The target was bS18, a protein of the small ribosomal subunit of Solidesulfovibrio magneticus. Its site combined helices and loops, with arginines and aspartates set among hydrophobic side chains. The binder was an antibody Fv. All structures and outcomes here were computed, with rankings reflecting predicted interface quality, and none was tested by experiment.

Target sequence: MAFKKKFTPKKKFCRFCANKNLPVDYKRPDILKDFITDRGKIIARRITGTCAKCQRRLTLEIKRARQMALLYYTATHSAEHLKKM

Starting design: VH: EVQLLESGGGLVQPGGSLRLSCAASGFTFSSKFMSWVRQAPGKGLEWVSSISGGGGLIYYADSVKGRFTISRDNSKNTLYLQMNSLRAEDTAVYYCARLMVGDDDDDDPGPVWGQGTTVTVSS VL: QAVLTQPASLSASPGASASLTCTLRSGISVGGEEIYWYQQKPGSPPQYLLRYDSDSDKQQGSGVPSRFSGSKDASANAGILLISGLQSEDEADYYCMITENGDQVFGGGTKLTVL

Binder residues carry H: for the heavy chain or L: for the light chain, and target residues have no prefix. Numbering runs sequentially along each chain and follows no antibody scheme.

In the starting model, CDR-H2 gathered around Asp34, CDR-H1 met Asp38, and CDR-H3 touched Arg39 and Ile47. The light chain engaged Phe13, Arg46 and Ile47. Each trial altered the template, meaning the best design so far, which at first was the starting design.

## Trial 1: H:Gly54

Histidine was put in place of H:Gly54, whose backbone hydrogen-bonded to Asp34 from CDR-H2. The ranking hardly moved, and the template stayed. Histidine kept the bond and lay against Lys33 and Asp34, suggesting room for a side chain but little reward for this one.

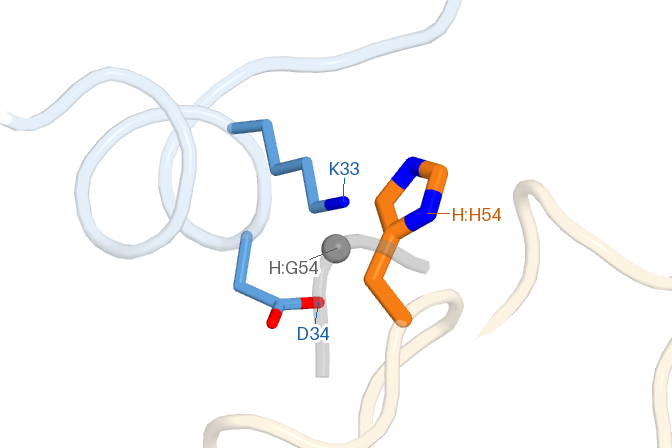
Histidine (orange) in place of H:Gly54 (gray), with the target's Lys33 and Asp34 (blue). Each close-up shows one of several predicted models, with close polar atoms joined by dashes; the description keeps to bonds found in a majority of the models.

## Trial 2: H:Leu57 and L:Gly32

Histidine went in place of H:Leu57, which rested against Arg15, Asp34, Phe35 and Thr48, and aspartate in place of L:Gly32, which grazed Arg46 from CDR-L1. The pair ranked lower and was dropped. The complex could not be modelled reliably. Losing leucine's nonpolar packing was a plausible cost, but either replacement could have been responsible.

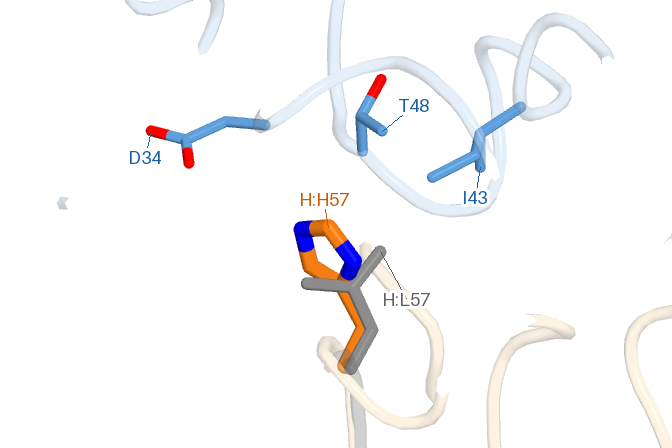
Histidine in place of H:Leu57, with Asp34, Ile43 and Thr48, the old binder overlaid on the new pose.

## Trial 3: L:Gly102

In CDR-L3, leucine was tried in place of L:Gly102, which made backbone-to-backbone hydrogen bonds with Arg46 and Ile47. The replacement was computed to be unfavorable and was not kept. No trustworthy pose emerged, though such a close approach of two backbones may have left little room for a side chain.

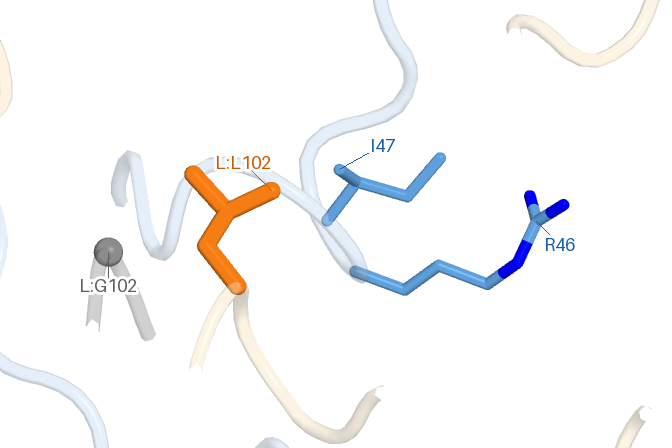
Leucine in place of L:Gly102, with Arg46 and Ile47.

## Trial 4: L:Asn101

Tryptophan was put in place of L:Asn101, a CDR-L3 residue touching Phe13 and bonded backbone to backbone with Arg46. The design ranked about level with the template, which remained. Tryptophan preserved that bond and met Lys12, Gly49 and Thr50. Losses elsewhere, including the bond from L:Gly102 to Arg46, may have offset these gains.

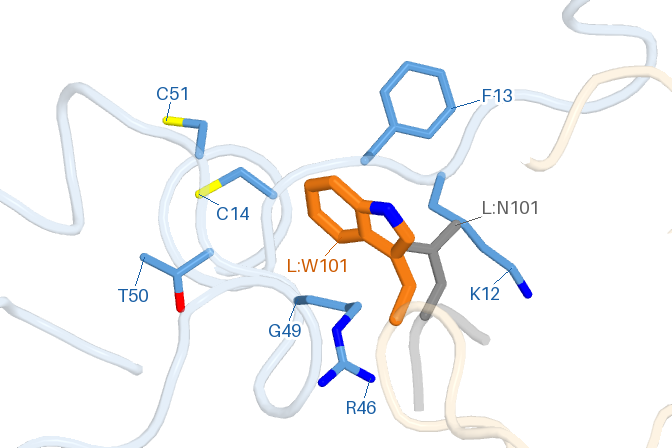
Tryptophan in place of L:Asn101, with target residues including Lys12, Phe13, Arg46, Gly49 and Thr50.

## Trial 5: L:Asn101

Next came glutamate in place of L:Asn101, the same neighbor of Phe13 and Arg46. This design ranked lower and was discarded. Its pose was too uncertain for contacts to explain why an acid fared poorly beside a basic stretch of the target.

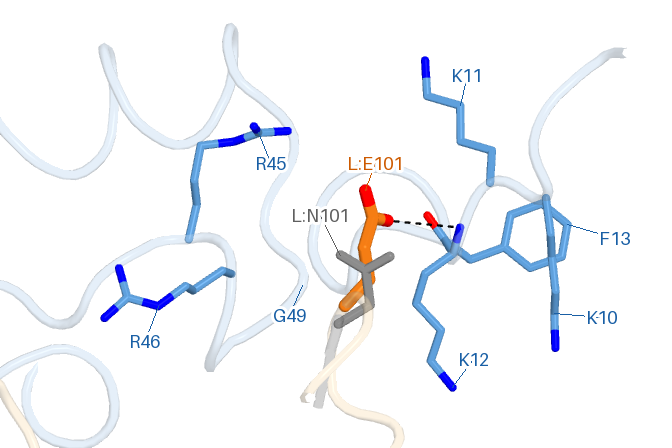
Glutamate in place of L:Asn101, with target residues including Lys12, Phe13, Arg45 and Arg46.

## Trial 6: L:Ser26

Glutamate went in place of L:Ser26, a CDR-L1 residue without a persistent target contact. The replacement was computed to be roughly neutral, leaving the template unchanged. The binder's placement was doubtful, so no new contact could be assigned. Distance from the site may have muted the added charge.

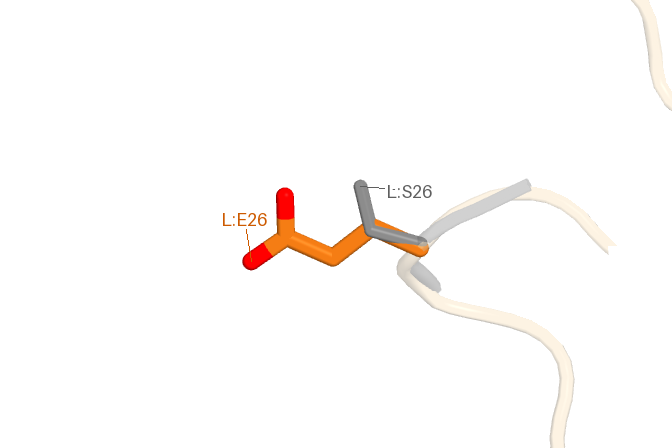
Glutamate in place of L:Ser26, the old binder overlaid on the new pose, with no target residue near enough to draw.

## Trial 7: H:Gly56

In CDR-H2, tryptophan was tried in place of H:Gly56, whose backbone hydrogen-bonded to Asp34. The design ranked far higher and became the template.

Tryptophan retained the bond while settling against Leu22, Asp30, Ile31 and Asp34. Its broad indole ring probably covered hydrophobic surface that glycine could not reach. Elsewhere, Arg15 gained a hydrogen bond with the backbone of L:Asn101 and a salt bridge with L:Asp103, while H:Leu57 lost its packing against Arg15 and Thr48.

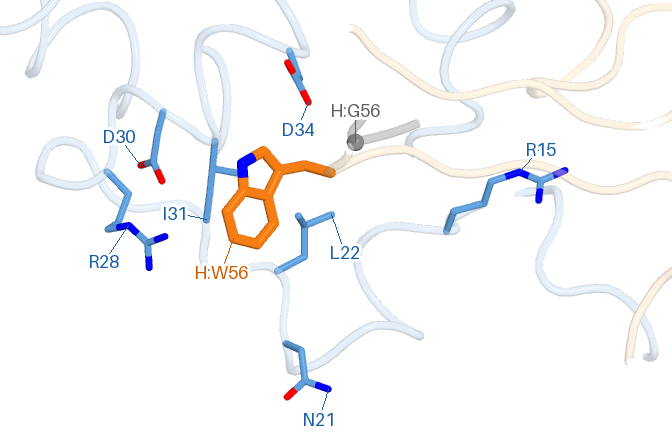
Tryptophan in place of H:Gly56, with target residues including Leu22, Asp30, Ile31 and Asp34.

## Trial 8: L:Gly102

Proline was put in place of L:Gly102, whose backbone in this template bonded to that of Ile47. Computed to be strongly unfavorable, it was rejected. The pose shifted, and proline touched Lys12 with no bond to Ile47. Proline lacks an amide hydrogen and restricts the backbone, but since leucine also ranked lower, glycine's small size or flexibility probably mattered.

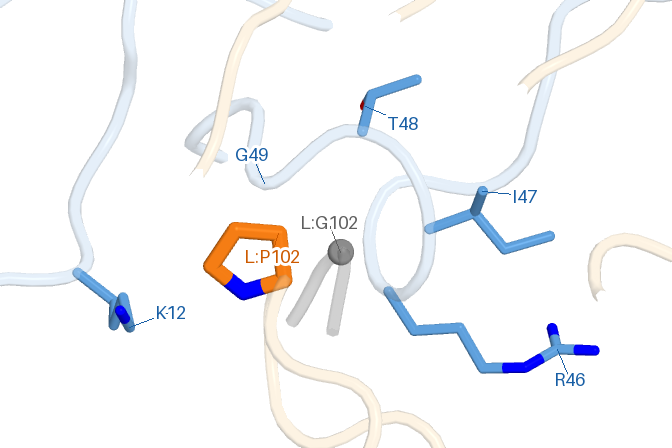
Proline in place of L:Gly102, with Lys12, Arg46, Ile47, Thr48 and Gly49.

## Trial 9: H:Gly53

Alanine went in place of H:Gly53, which only brushed Asp34. The design ranked lower, so glycine stayed. Alanine's contact was equally faint, but H:Leu57 left Asp34, and L:Asn101 and L:Asp103 lost their bonds to Arg15. The added methyl group may have disturbed CDR-H2, a cost apparently not repaid by new bonds from H:Thr28 to Met85.

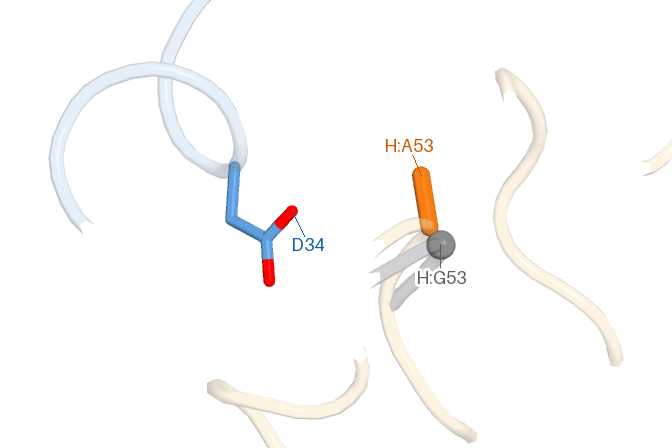
Alanine in place of H:Gly53, with Asp34.

## Trial 10: H:Asp105 and L:Glu100

This trial combined valine in place of H:Asp105, which leaned on Arg39 from CDR-H3, with glutamine in place of L:Glu100, which skimmed Arg46 from CDR-L3. The ranking was essentially unchanged, and neither was kept. Valine found no lasting partner, while H:Asp104 gained a salt bridge with Arg39 and a hydrogen bond to Thr37. One aspartate seemed able to cover for another.

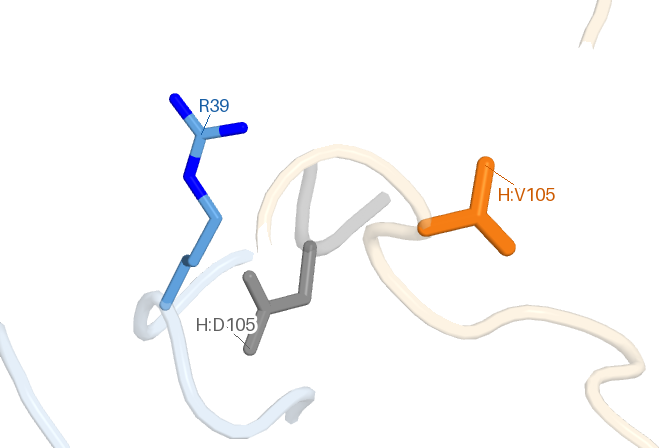
Valine in place of H:Asp105, with Arg39.

## Trial 11: H:Asp105

Glycine was then tried in place of H:Asp105, which still lay against Arg39. The design ranked slightly higher and became the template. Glycine had no stable contact, but H:Asp107 now packed against Arg39 and formed a salt bridge with it. A more flexible loop may have presented a neighboring acid a little better than one containing valine.

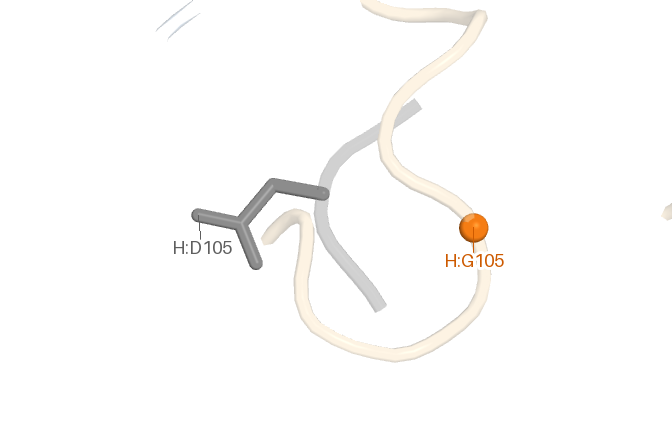
Glycine in place of H:Asp105, the old binder overlaid on the new pose, with no target residue near enough to draw.

## Trial 12: L:Asn101

Glutamate again went in place of L:Asn101, whose backbone now bonded to both Arg15 and Arg46. The replacement was computed to be about neutral and was not adopted. In a shifted pose, glutamate kept the Arg46 bond and touched Gly49, while the backbone of H:Ile58 took up a bond to Arg15. The same replacement had ranked lower in trial 5, so its effect apparently depended on the surrounding interface.

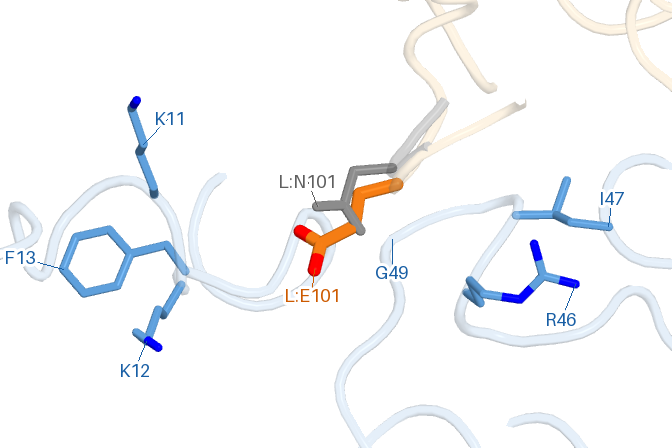
Glutamate in place of L:Asn101, with target residues including Lys12, Phe13, Arg46 and Gly49.

## Trial 13: H:Asp104

In CDR-H3, arginine was put in place of H:Asp104, which touched Thr37 and Arg39 and hydrogen-bonded to Thr37 and the backbone of Asp38. The design ranked much the same, and the template stood. The binder moved, bringing the arginine near the like-charged Arg46 and separating H:Asp107 from Arg39. New CDR-L1 hydrogen bonds to Lys5 and Lys10 may have compensated.

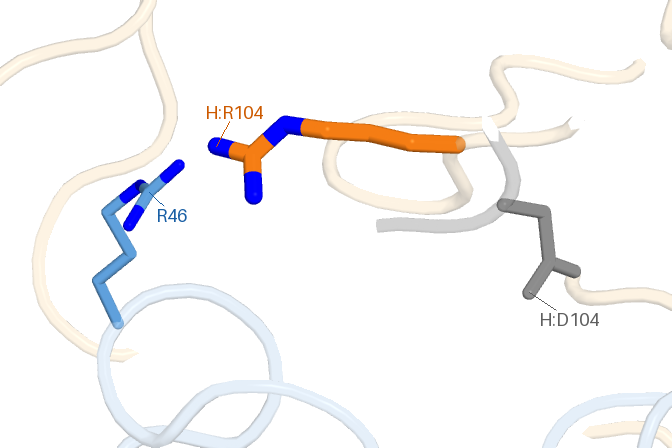
Arginine in place of H:Asp104, with Arg46, the old binder overlaid on the new pose.

## Trial 14: H:Lys32 and H:Ser52

Tyrosine went in place of H:Lys32, the CDR-H1 salt-bridge partner of Asp38, and threonine in place of H:Ser52, which touched and hydrogen-bonded to Asp34. Together they were computed to be unfavorable and were dropped. Threonine reproduced serine's contacts, while tyrosine lay against Asp38 and hydrogen-bonded to it. Losing the charge pair was a possible cause, although the two replacements were never separated.

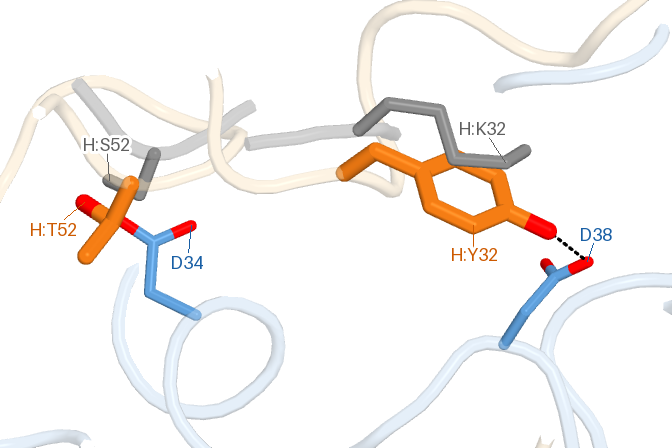
Threonine in place of H:Ser52 and tyrosine in place of H:Lys32, with Asp34 and Asp38.

## Trial 15: H:Trp56

Glycine was put back in place of H:Trp56, which covered Leu22, Asp30, Ile31 and Asp34 and made hydrogen bonds with both aspartate residues. The design ranked far lower, so tryptophan stayed. The pose changed, and glycine offered only backbone bonds to Arg15 and Asp34. This reversal supported the inference that the indole's contacts underlay the gain in trial 7.

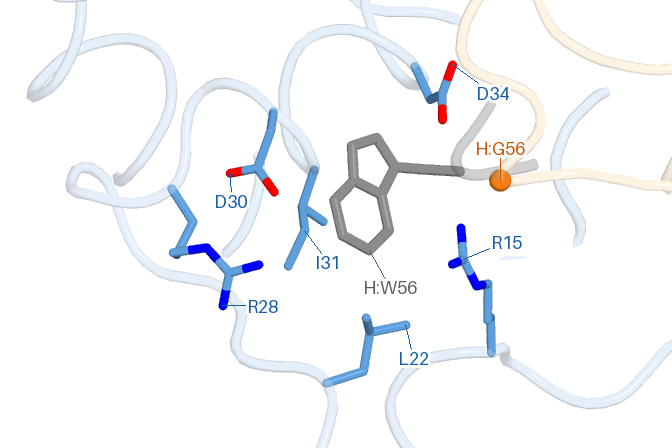
Glycine in place of H:Trp56, with Arg15, Leu22, Arg28, Asp30, Ile31 and Asp34.

## Trial 16: H:Gly55 and H:Asp104

Asparagine went in place of H:Gly55, whose backbone bonded to Asp34, and tyrosine in place of H:Asp104, which contacted Thr37, Asp38 and Arg39. The pair was computed to be slightly favorable, and both entered the template.

In a shifted pose, asparagine kept the backbone bond and tyrosine made no consistent contact. H:Asp103 formed a salt bridge with Arg39, and H:Leu57 returned to Arg15. The small gain may have come from this rearrangement and could not be assigned to either replacement alone.

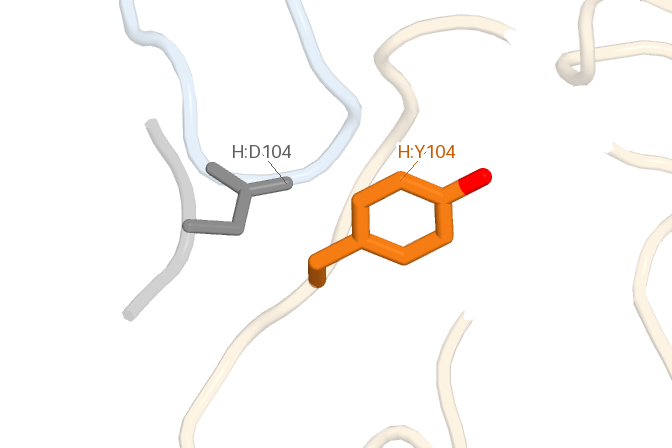
Tyrosine in place of H:Asp104, the old binder overlaid on the new pose, with no target residue near enough to draw.

## Trial 17: L:Glu33 and L:Asn101

Tyrosine was tried in place of L:Glu33, a CDR-L1 salt-bridge partner of Arg46, together with isoleucine in place of L:Asn101, which touched Phe13 and Gly49 and bonded to the Arg46 backbone. The design ranked far lower and was discarded.

Both new side chains lay against Arg46, and isoleucine also met Lys12 and kept the backbone bond. Elsewhere, H:Ser31 lost its bond to Asp38 and H:Val101 left Ile47. The missing salt bridge, a branched side chain in CDR-L3, or both may have been to blame.

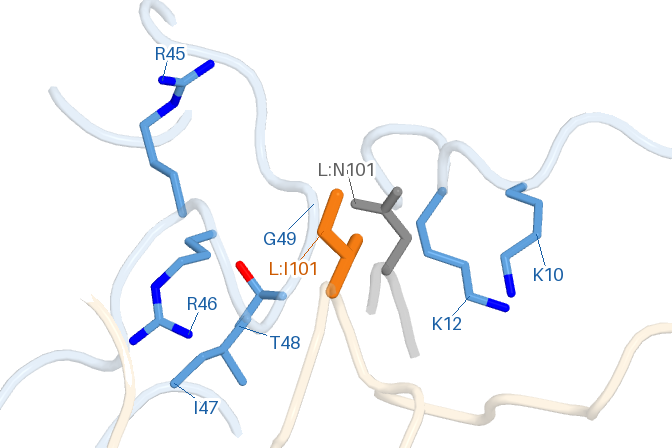
Isoleucine in place of L:Asn101, with target residues including Lys12, Arg46, Ile47 and Gly49.

## Trial 18: H:Asp103

In CDR-H3, tryptophan was put in place of H:Asp103, which held Arg39 through packing and a salt bridge. The replacement was computed to be unfavorable and was not kept. Tryptophan rested on Asp38, and H:Lys32 came close to the like-charged Lys84. Although H:Asp106 took over a bridge to Arg39, the rearranged loop probably suited this charged surface less well.

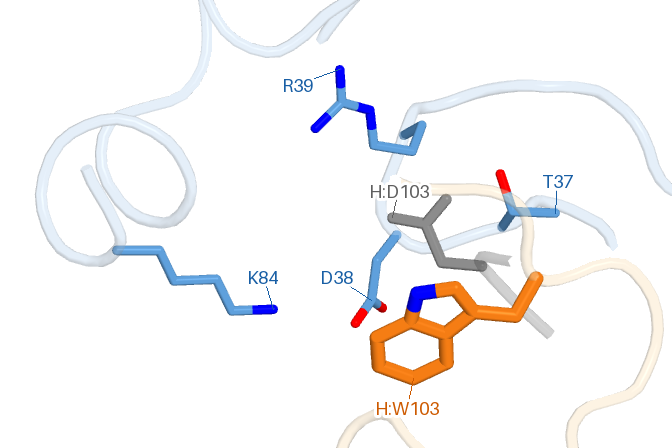
Tryptophan in place of H:Asp103, with Thr37, Asp38, Arg39 and Lys84.

## The resulting design

The best design was the template from trial 16. It carried asparagine in place of H:Gly55, tryptophan in place of H:Gly56, tyrosine in place of H:Asp104 and glycine in place of H:Asp105. It ranked far higher than the starting design, and its interface was predicted with moderate confidence.

Final design: VH: EVQLLESGGGLVQPGGSLRLSCAASGFTFSSKFMSWVRQAPGKGLEWVSSISGGNWLIYYADSVKGRFTISRDNSKNTLYLQMNSLRAEDTAVYYCARLMVGDYGDDDPGPVWGQGTTVTVSS VL: QAVLTQPASLSASPGASASLTCTLRSGISVGGEEIYWYQQKPGSPPQYLLRYDSDSDKQQGSGVPSRFSGSKDASANAGILLISGLQSEDEADYYCMITENGDQVFGGGTKLTVL

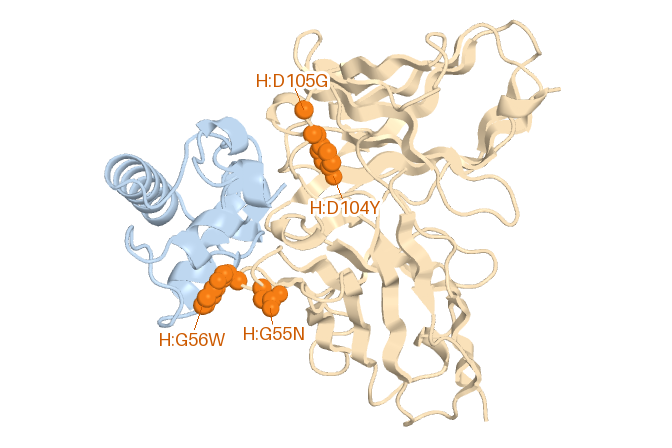
The whole final complex, with the target pale blue, the binder pale orange and side chains that differ from the start as orange spheres.

Above all, the predictions favored a large aromatic side chain, H:Trp56, over Leu22 and Ile31, a preference tested in both directions. Around it, H:Ser52 and the CDR-H2 backbone hydrogen-bonded to Asp34, while the nonpolar H:Leu57 and aromatic H:Tyr59 together covered Arg15, Phe35 and Thr48. H:Val101 and L:Thr99 packed against Ile47, and the backbones of L:Asn101 and L:Gly102 paired with those of Arg46 and Ile47.

The favored design also matched charges: H:Lys32 with Asp38, H:Asp103 with Arg39, and L:Glu33 and L:Glu100 with Arg46. Arg39 accepted several different CDR-H3 aspartates, and those at H:104 and H:105 appeared dispensable.

The predictions argued against adding side chains at H:Gly53 or L:Gly102 and against trading the salt-bridging H:Asp103 for tryptophan. Tyrosine at H:32 or L:33 and histidine at H:57 were also suspect, though each was tested only alongside another replacement. Overall, they favored added bulk where it reached hydrophobic surface and left the backbone hydrogen bonds and charge pairs in place.